Mutating a minibinder against a Parablautia superoxide dismutase family protein

The target was a superoxide dismutase family protein from Parablautia, possibly just one domain of it.

Target sequence: MPFINSLYPAIPDAQAVVHGNESYPNLNGIVFFCQMPYGVFINAQFHGLPPINATNPNRFMGFHIHENGDCSLDQNQEFAFTGNHYNPDNMPHPSHRGDLPPVINCGGYAWQSFLTDAFRVEEIIGHSIILHALPDDFMTQPSGNSGAKIGCGIIRVNA

Starting minibinder: DEEELRRLLRDDDLLHELPLMFDRLVMRAAREFLRSGRDNEPELLRSFMEAHFAVNQANVAFPRARDRGQRERFRRLVREAYRRIQEFRRRFRQ

Here is the predicted structure of the unmutated complex.
Amino acid sequence: MPFINSLYPAIPDAQAVVHGNESYPNLNGIVFFCQMPYGVFINAQFHGLPPINATNPNRFMGFHIHENGDCSLDQNQEFAFTGNHYNPDNMPHPSHRGDLPPVINCGGYAWQSFLTDAFRVEEIIGHSIILHALPDDFMTQPSGNSGAKIGCGIIRVNA
Amino acid sequence: DEEELRRLLRDDDLLHELPLMFDRLVMRAAREFLRSGRDNEPELLRSFMEAHFAVNQANVAFPRARDRGQRERFRRLVREAYRRIQEFRRRFRQ
Repeated sequence: MPFINSLYPAIPDAQAVVHGNESYPNLNGIVFFCQMPYGVFINAQFHGLPPINATNPNRFMGFHIHENGDCSLDQNQEFAFTGNHYNPDNMPHPSHRGDLPPVINCGGYAWQSFLTDAFRVEEIIGHSIILHALPDDFMTQPSGNSGAKIGCGIIRVNA
Repeated sequence: DEEELRRLLRDDDLLHELPLMFDRLVMRAAREFLRSGRDNEPELLRSFMEAHFAVNQANVAFPRARDRGQRERFRRLVREAYRRIQEFRRRFRQ
């Protein structure tokens, strides 16, 4: 199969536009997904992240694909309809297919790029990508004790 | 490990394994760093962030590593990223 997706970032196969809940109205992000022969190349950028201070001392933020592509807010302004981490293999955290490297908050901005062989792009279309308020501890079931879901975006094909 | 790095760097057909290796190294480093509670140490945090940034720079260069010159640029970025990861590990053990 040709490697047209190796021309990143010219033609990403999928993307998610991430928006914050009402508590984080300036939070926005974009996550690009490029299918390559050896894995999925991901480039994620976030802006408007919570400032680091006494109220929010956490620099690392949990970053996961969740099973349901429903970024609706409930009555508590939470992304309550996204389900669990994407985990078709029934593995414990942090070995869910949807378990991604944490986002690192650099003064309200974050950027990371990585290649993962945990999934193919087509299998994650329609799922949600979630940014959490707290660090993923990489141990606690089921989500690494990552706290509130403060950013949500649906992974969509880039036509 | 450094021997695996050298093996992957020697062969153009294996370059795709370098971003996968970095994903594993960064995840392990991040896990250990967070579990230690030492992310409040400014110099250690700075060292981790420098390694993370260098890995990002190398990984973004991978899709563009199509000709000899760009593959050499990718290799240089990979070596720098690995050096920074090892520097973080050295500081973390102290």

All structures and effects described here are a model's predictions, and none was measured.

The first variant was M27F/L45R/V60I. On the binder's second helix, M27 lay against target P101 and F138, while on its third, L45 touched target R59 and V60 touched target W111. The variant ranked far lower, and the model could not place it reliably. An arginine facing R59 might have been repelled, but any of the three mutations could have been responsible. The starting sequence remained the working design.

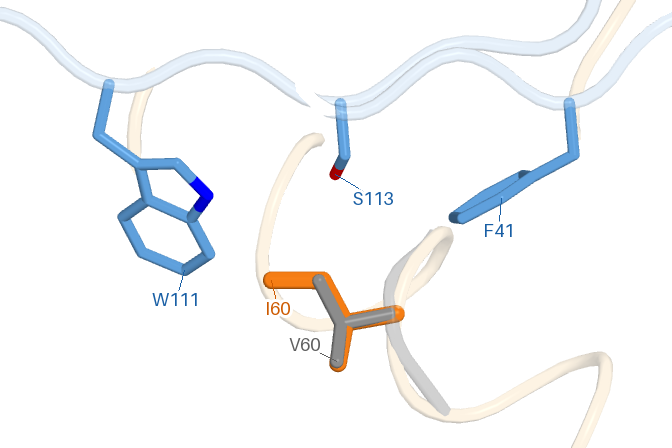
V60I overlaid on the starting pose near target F41, W111 and S113, with the old side chain gray, the new one orange and target residues blue. In every panel, a dashed line is a polar contact in that particular model; the text follows the consensus of the predictions, so the two can differ.

Next came A30Y, in the second helix, where the small alanine only grazed target P102 and F138. Computed binding went up sharply. The tyrosine lay against target F60, P102 and F138 and hydrogen-bonded to the backbone of D136, while binder L34 traded target F60 for D137. The ring probably filled a hydrophobic gap that alanine had left open, with its hydroxyl reaching a polar partner at the edge. This became the working design.

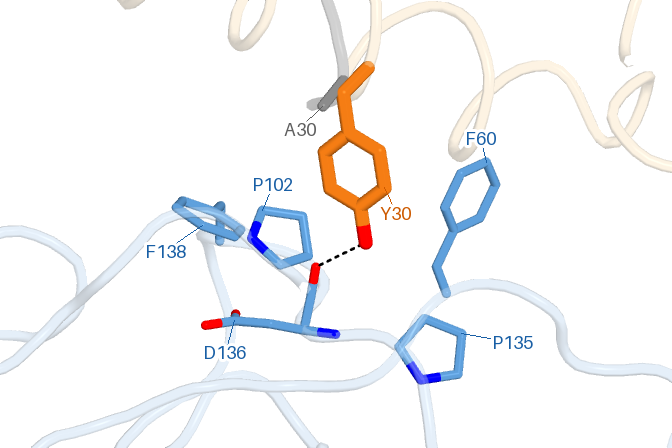
A30Y among target F60, P102, P135, D136 and F138.

In L20V/F62I/R64L, the binder's L20 had rested on target L115. Near the end of the third helix, F62 had brushed target M36 and L115, and R64 had brushed N5, S6 and Y8. The calculation strongly disfavored the variant and gave no dependable pose. Valine and isoleucine branch close to the backbone and suit helices less well than leucine, which may have contributed.

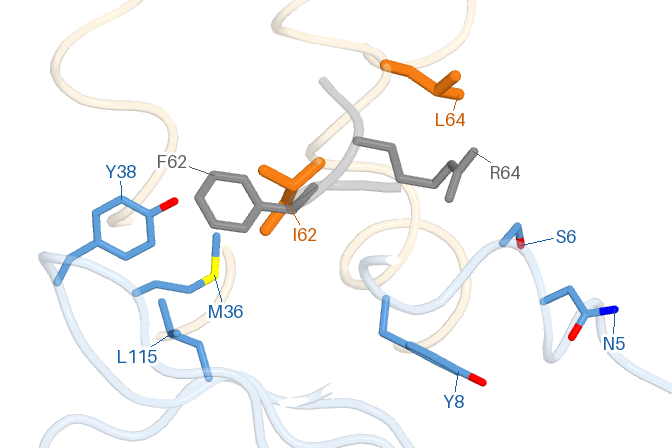
R64L and F62I overlaid on the working pose near target M36, Y38, L115, N5, S6 and Y8.

H16N/L20I/R31K changed three second-helix residues, which touched target Y38, L115 and F138, respectively. Predicted affinity was much lower. Yet each replacement kept its partner, and binder R64 even gained a hydrogen bond to the backbone of target N5. The contacts did not explain the drop.

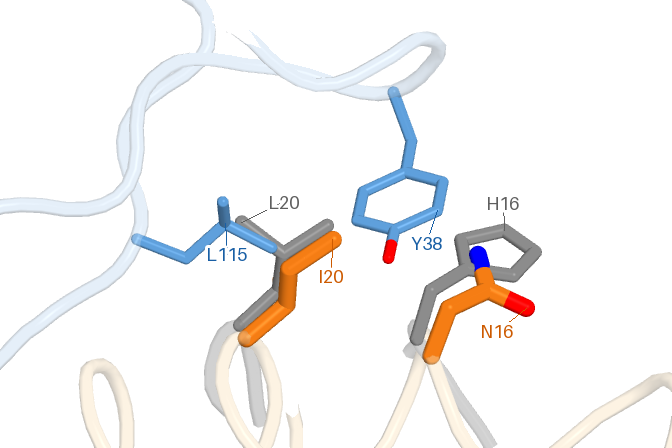
H16N and L20I beside target Y38 and L115.

F48L/F62R/P63A lay along the third helix. F48 had sat against target F60 and I104, F62 had skimmed M36 and L115, and P63 had met F41. The combination was expected to hurt badly, and its position on the target was uncertain. Shrinking F48 and putting a charge near greasy target residues could both have cost hydrophobic contact.

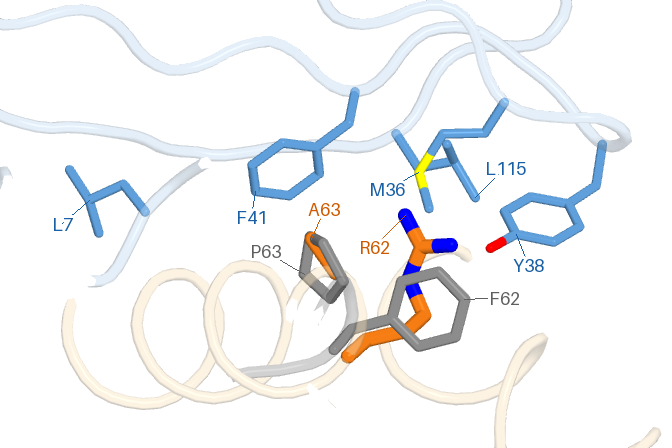
P63A and F62R overlaid on the working pose near target L7, M36, Y38, F41 and L115.

L20M/Y30E/D39N altered the leucine on target L115, the tyrosine between target F60, P102 and F138, and a loop aspartate touching F60. Computed binding fell steeply, with no trustworthy complex to inspect. Glutamate was a plausible culprit, since it would bring a negative charge into a hydrophobic spot near target D136 and D137, but it was not tested alone.

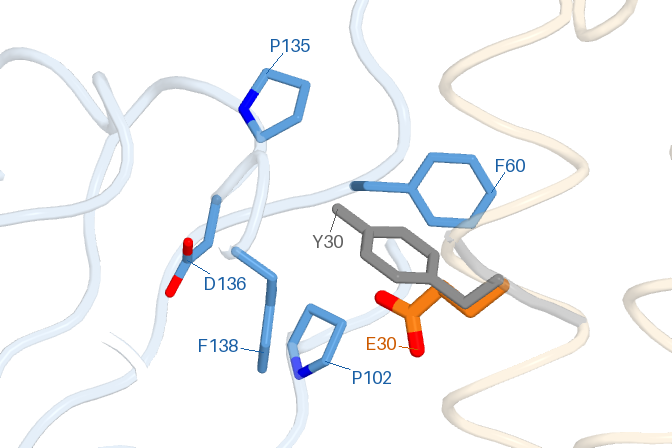
Y30E overlaid on the working pose among target F60, P102, P135, D136 and F138.

D23E/Y30L/F53Y changed the same tyrosine, along with D23, which just reached target P101, and F53, which lay on target W111. This variant ranked lower. L30 kept the hydrophobic partners but could not hydrogen-bond to target D136. Y53 stayed on W111, and E23 made only glancing contact with P101 and L115. Other contacts shifted too, with binder L34 leaving target P135 and D137 for F60, so the missing hydroxyl was only one possible cause.

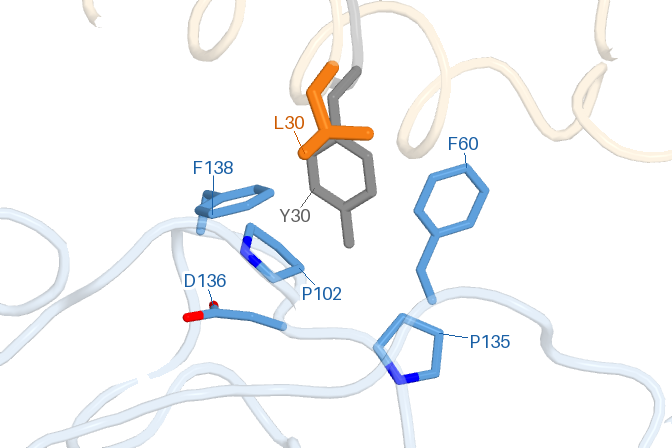
Y30L among target F60, P102, P135, D136 and F138.

M27F was then tried by itself. In the working design, the methionine spanned target P101, P102 and F138. Predicted affinity went down. The phenylalanine retained F138 but lost both prolines, although binder M49 picked up target I104. In this setting, a flexible chain apparently followed the surface better than a rigid ring.

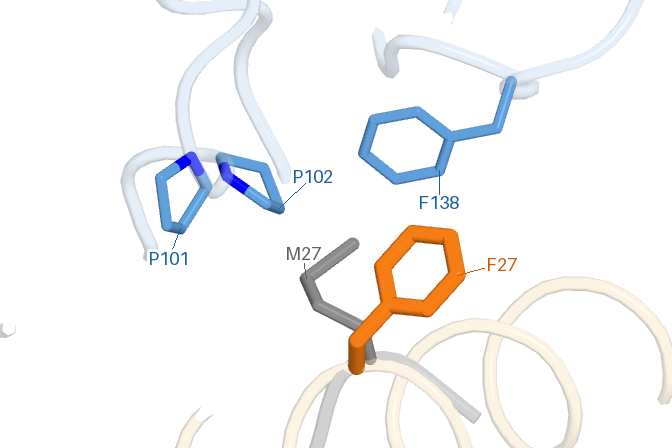
M27F beside target P101, P102 and F138.

Y30F/F62M/R64L removed the hydroxyl that bonded to target D136 and replaced two residues loosely touching target M36 and L115 (F62) and N5, S6 and Y8 (R64). It was heavily disfavored by the calculation. F30 held the ring contacts without the hydrogen bond, M62 settled against target Y38, and L64 only skimmed P9. The lost bond probably mattered, though the other mutations may have shared the blame.

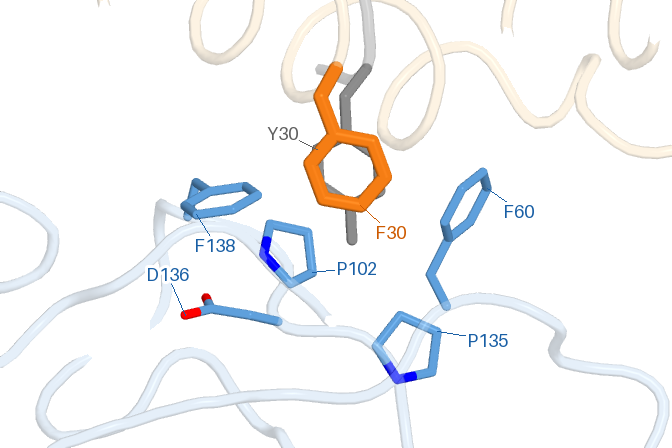
Y30F with target F60, P102, P135, D136 and F138.

In P19L/F33L/L34A, all on the second helix, P19 had touched target L115, F33 had touched F60, and L34 had covered P135 and D137. The variant ranked much lower. L19 added target F41 and L33 kept F60, but A34 had no lasting contact, and binder F53 slipped from target W111 to C106. Alanine was likely too short to cover that loop, and the gain at position 19 did not rescue the set.

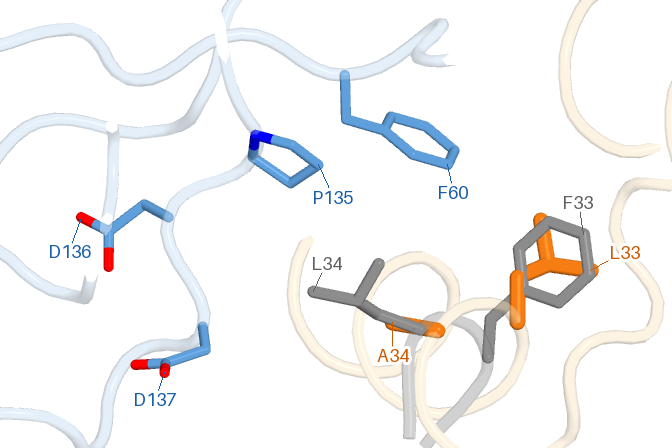
L34A and F33L near target F60, P135, D136 and D137.

M27F/F48L/H52L replaced the methionine spanning target P101, P102 and F138, plus two third-helix residues that met target I104, with F48 also touching F60. Computed binding dropped a long way, and the model found no convincing arrangement. M27F had already been unfavorable alone, and removing both rings from I104 may have deepened the loss.

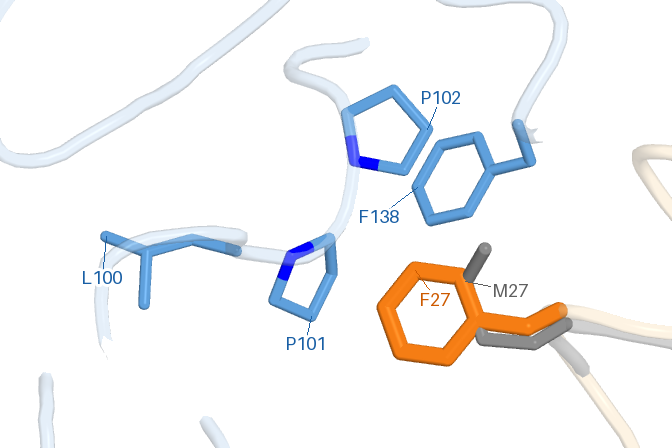
M27F overlaid on the working pose near target L100, P101, P102 and F138.

Next was H16T/H52M/N56Y. The histidines touched target Y38 and I104, respectively, while N56 lay along target W111 and Q112 and hydrogen-bonded to the backbone of W111 and S113. Predicted affinity was far lower, and the pose was unreliable. An asparagine amide can pair with the exposed edge of a strand, and a bulky tyrosine probably could not do so in the same space, though its effect was not isolated.

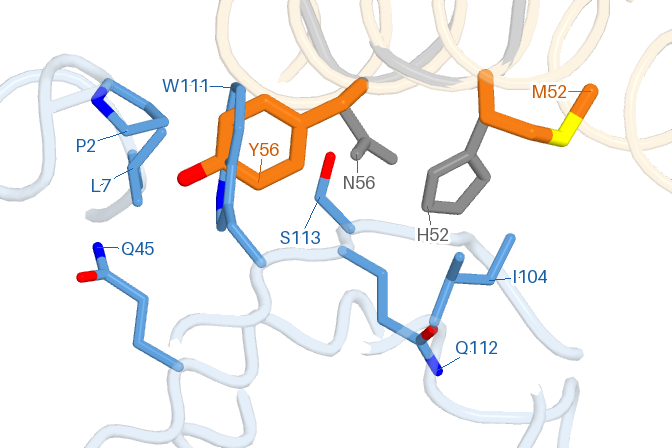
N56Y and H52M overlaid on the working pose near target I104, W111, Q112 and S113.

M27H/D39E/H52Q changed the residues facing target P101, P102 and F138 (M27), F60 (D39) and I104 (H52). These mutations were expected to hurt greatly, and no binding mode could be trusted. More polar side chains at 27 and 52 may have been a poor match for their hydrophobic partners.

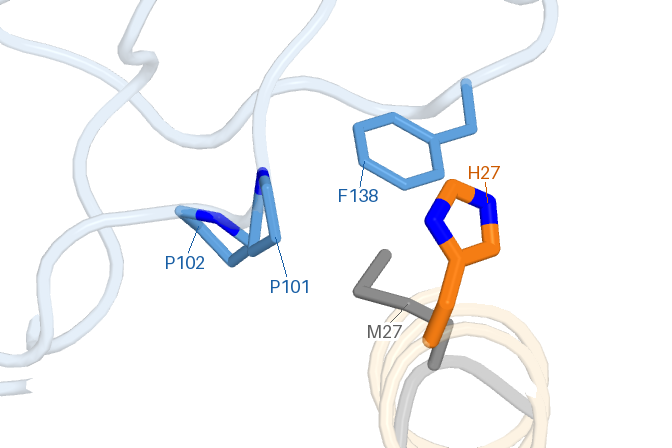
M27H near target P101, P102 and F138.

Y30N/L45K/F62I swapped out the tyrosine wedged among target F60, P102 and F138, the leucine beside target R59, and the phenylalanine grazing M36 and L115. It ranked far below the working design and could not be positioned with any certainty. Asparagine would fill little of the tyrosine's space, and lysine would set another positive charge by R59. Either could have contributed.

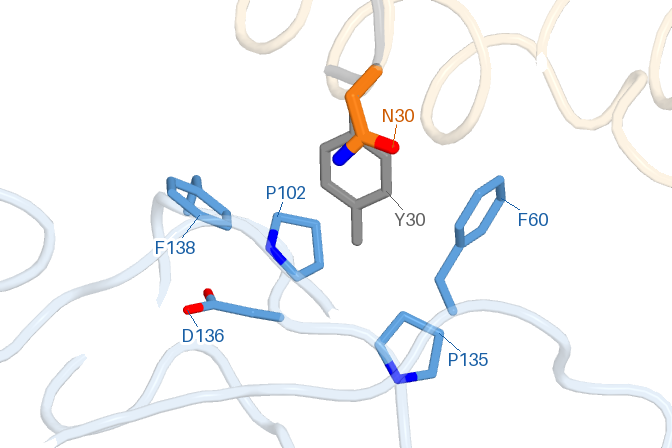
Y30N overlaid on the working pose among target F60, P102, P135, D136 and F138.

M27F/F53E/V60L again changed the methionine on target P101, P102 and F138, now with two third-helix residues that touched target W111, of which V60 also reached L7. Computed binding went up. E53 both lay against W111 and hydrogen-bonded to it, presumably through the indole NH. L60 kept W111, and F27 again held only F138. Binder L20 gained target T116, while the backbone of binder N56 lost its bond to S113.

Since M27F had been unfavorable alone, the gain probably came from the new bond at 53, the more helix-friendly leucine at 60, or both. All three mutations were carried into the working design.

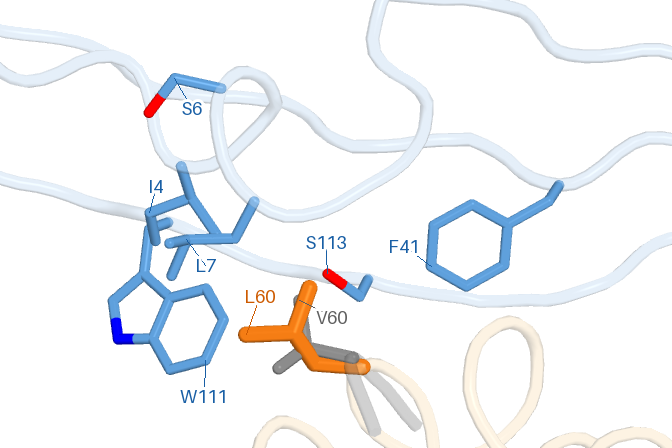
V60L near target I4, S6, L7, F41, W111 and S113.

N56S shortened the asparagine that lay along target W111 and Q112 and bonded to the backbone of W111 and S113. Predicted affinity was essentially unchanged. Serine lost the bond to W111 but kept the other contacts, and binder H52 gained a hydrogen bond to target Q112, which may have compensated. The working design kept N56.

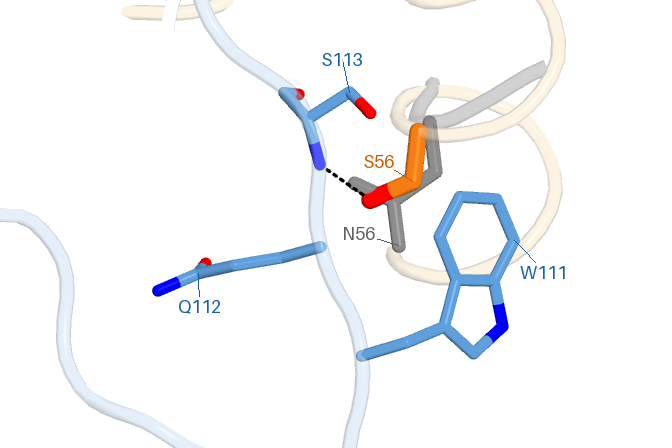
N56S beside target W111, Q112 and S113.

In L20Y/D23Q/Y82F, L20 had rested on target L115 and T116, D23 had brushed P101, and Y82, in the fourth helix, had no stable target contact. The calculation favored this variant. Y20 kept the leucine's partners, extended to target D117 and hydrogen-bonded to the backbone of Y38. Q23 lightly touched P101 and F114, F82 stayed clear of the target, and binder L60 gained target F41. The tyrosine's longer reach and hydroxyl were the likeliest explanation, though not tested separately. This became the working design.

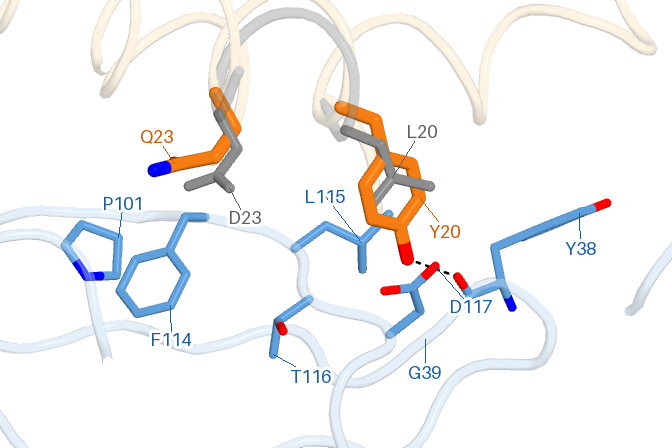
L20Y and D23Q with target Y38, G39, P101, F114, L115, T116 and D117.

Y30F was then made alone, at the tyrosine that touched target F60, P102 and F138 and bonded to the backbone of D136. The variant ranked lower. The ring contacts survived, but the hydrogen bond disappeared, as did binder M49's contact with target C106. Because only the hydroxyl had been removed, this suggested that the tyrosine offered more than bulk. Y30 was retained.

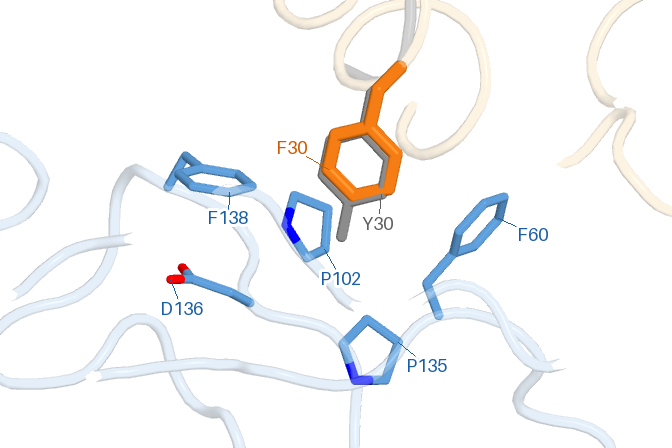
Y30F beside target F60, P102, P135, D136 and F138.

The best design overall carried L20Y/D23Q/M27F/A30Y/F53E/V60L/Y82F. It ranked far above the start, with a confidently predicted interface.

Final sequence: DEEELRRLLRDDDLLHELPYMFQRLVFRAYREFLRSGRDNEPELLRSFMEAHEAVNQANLAFPRARDRGQRERFRRLVREAFRRIQEFRRRFRQ

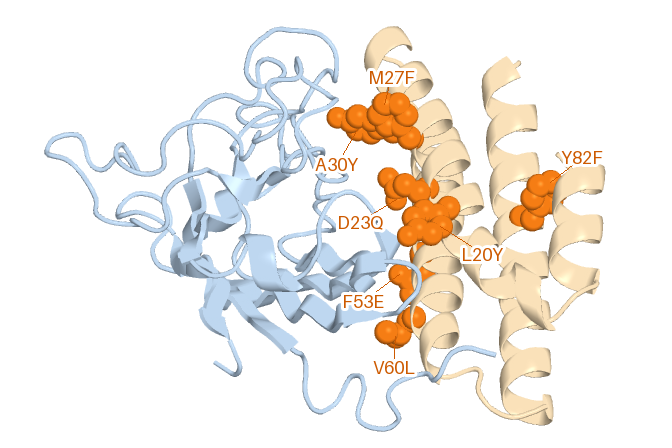
The final complex, with the target pale blue, the binder pale orange and side chains that differ from the start as orange spheres.

For this target, the predictions favor second-helix side chains that cover hydrophobic surface while bonding to the backbone beside it. The clearest case is tyrosine at binder position 30, against target F60, P102 and F138, with its hydroxyl on D136. Tyrosine at 20 appears to do a similar job across target L115 to D117 and the backbone of Y38, though it arrived with other mutations. Sizable hydrophobic residues at 33, 34 and 48 complete the modelled contacts with target F60, P135 and I104.

On the third helix, the calculation favors glutamate at 53 together with leucine at 60, both against target W111. Position 56 appears to suit a compact hydrogen-bonding residue, asparagine or serine, and N59 also bonds to the backbone of target S113. Phenylalanine at 27 should not be read as a gain, since methionine ranked higher in the only direct comparison.

The predictions argue most directly against losing the ring-and-hydroxyl combination at 30. More tentatively, because these changes came only in groups, they disfavor shrinking 34 or 48, replacing H52 or F62, putting a bulky ring at 56, and placing a positive charge at 45 beside target R59.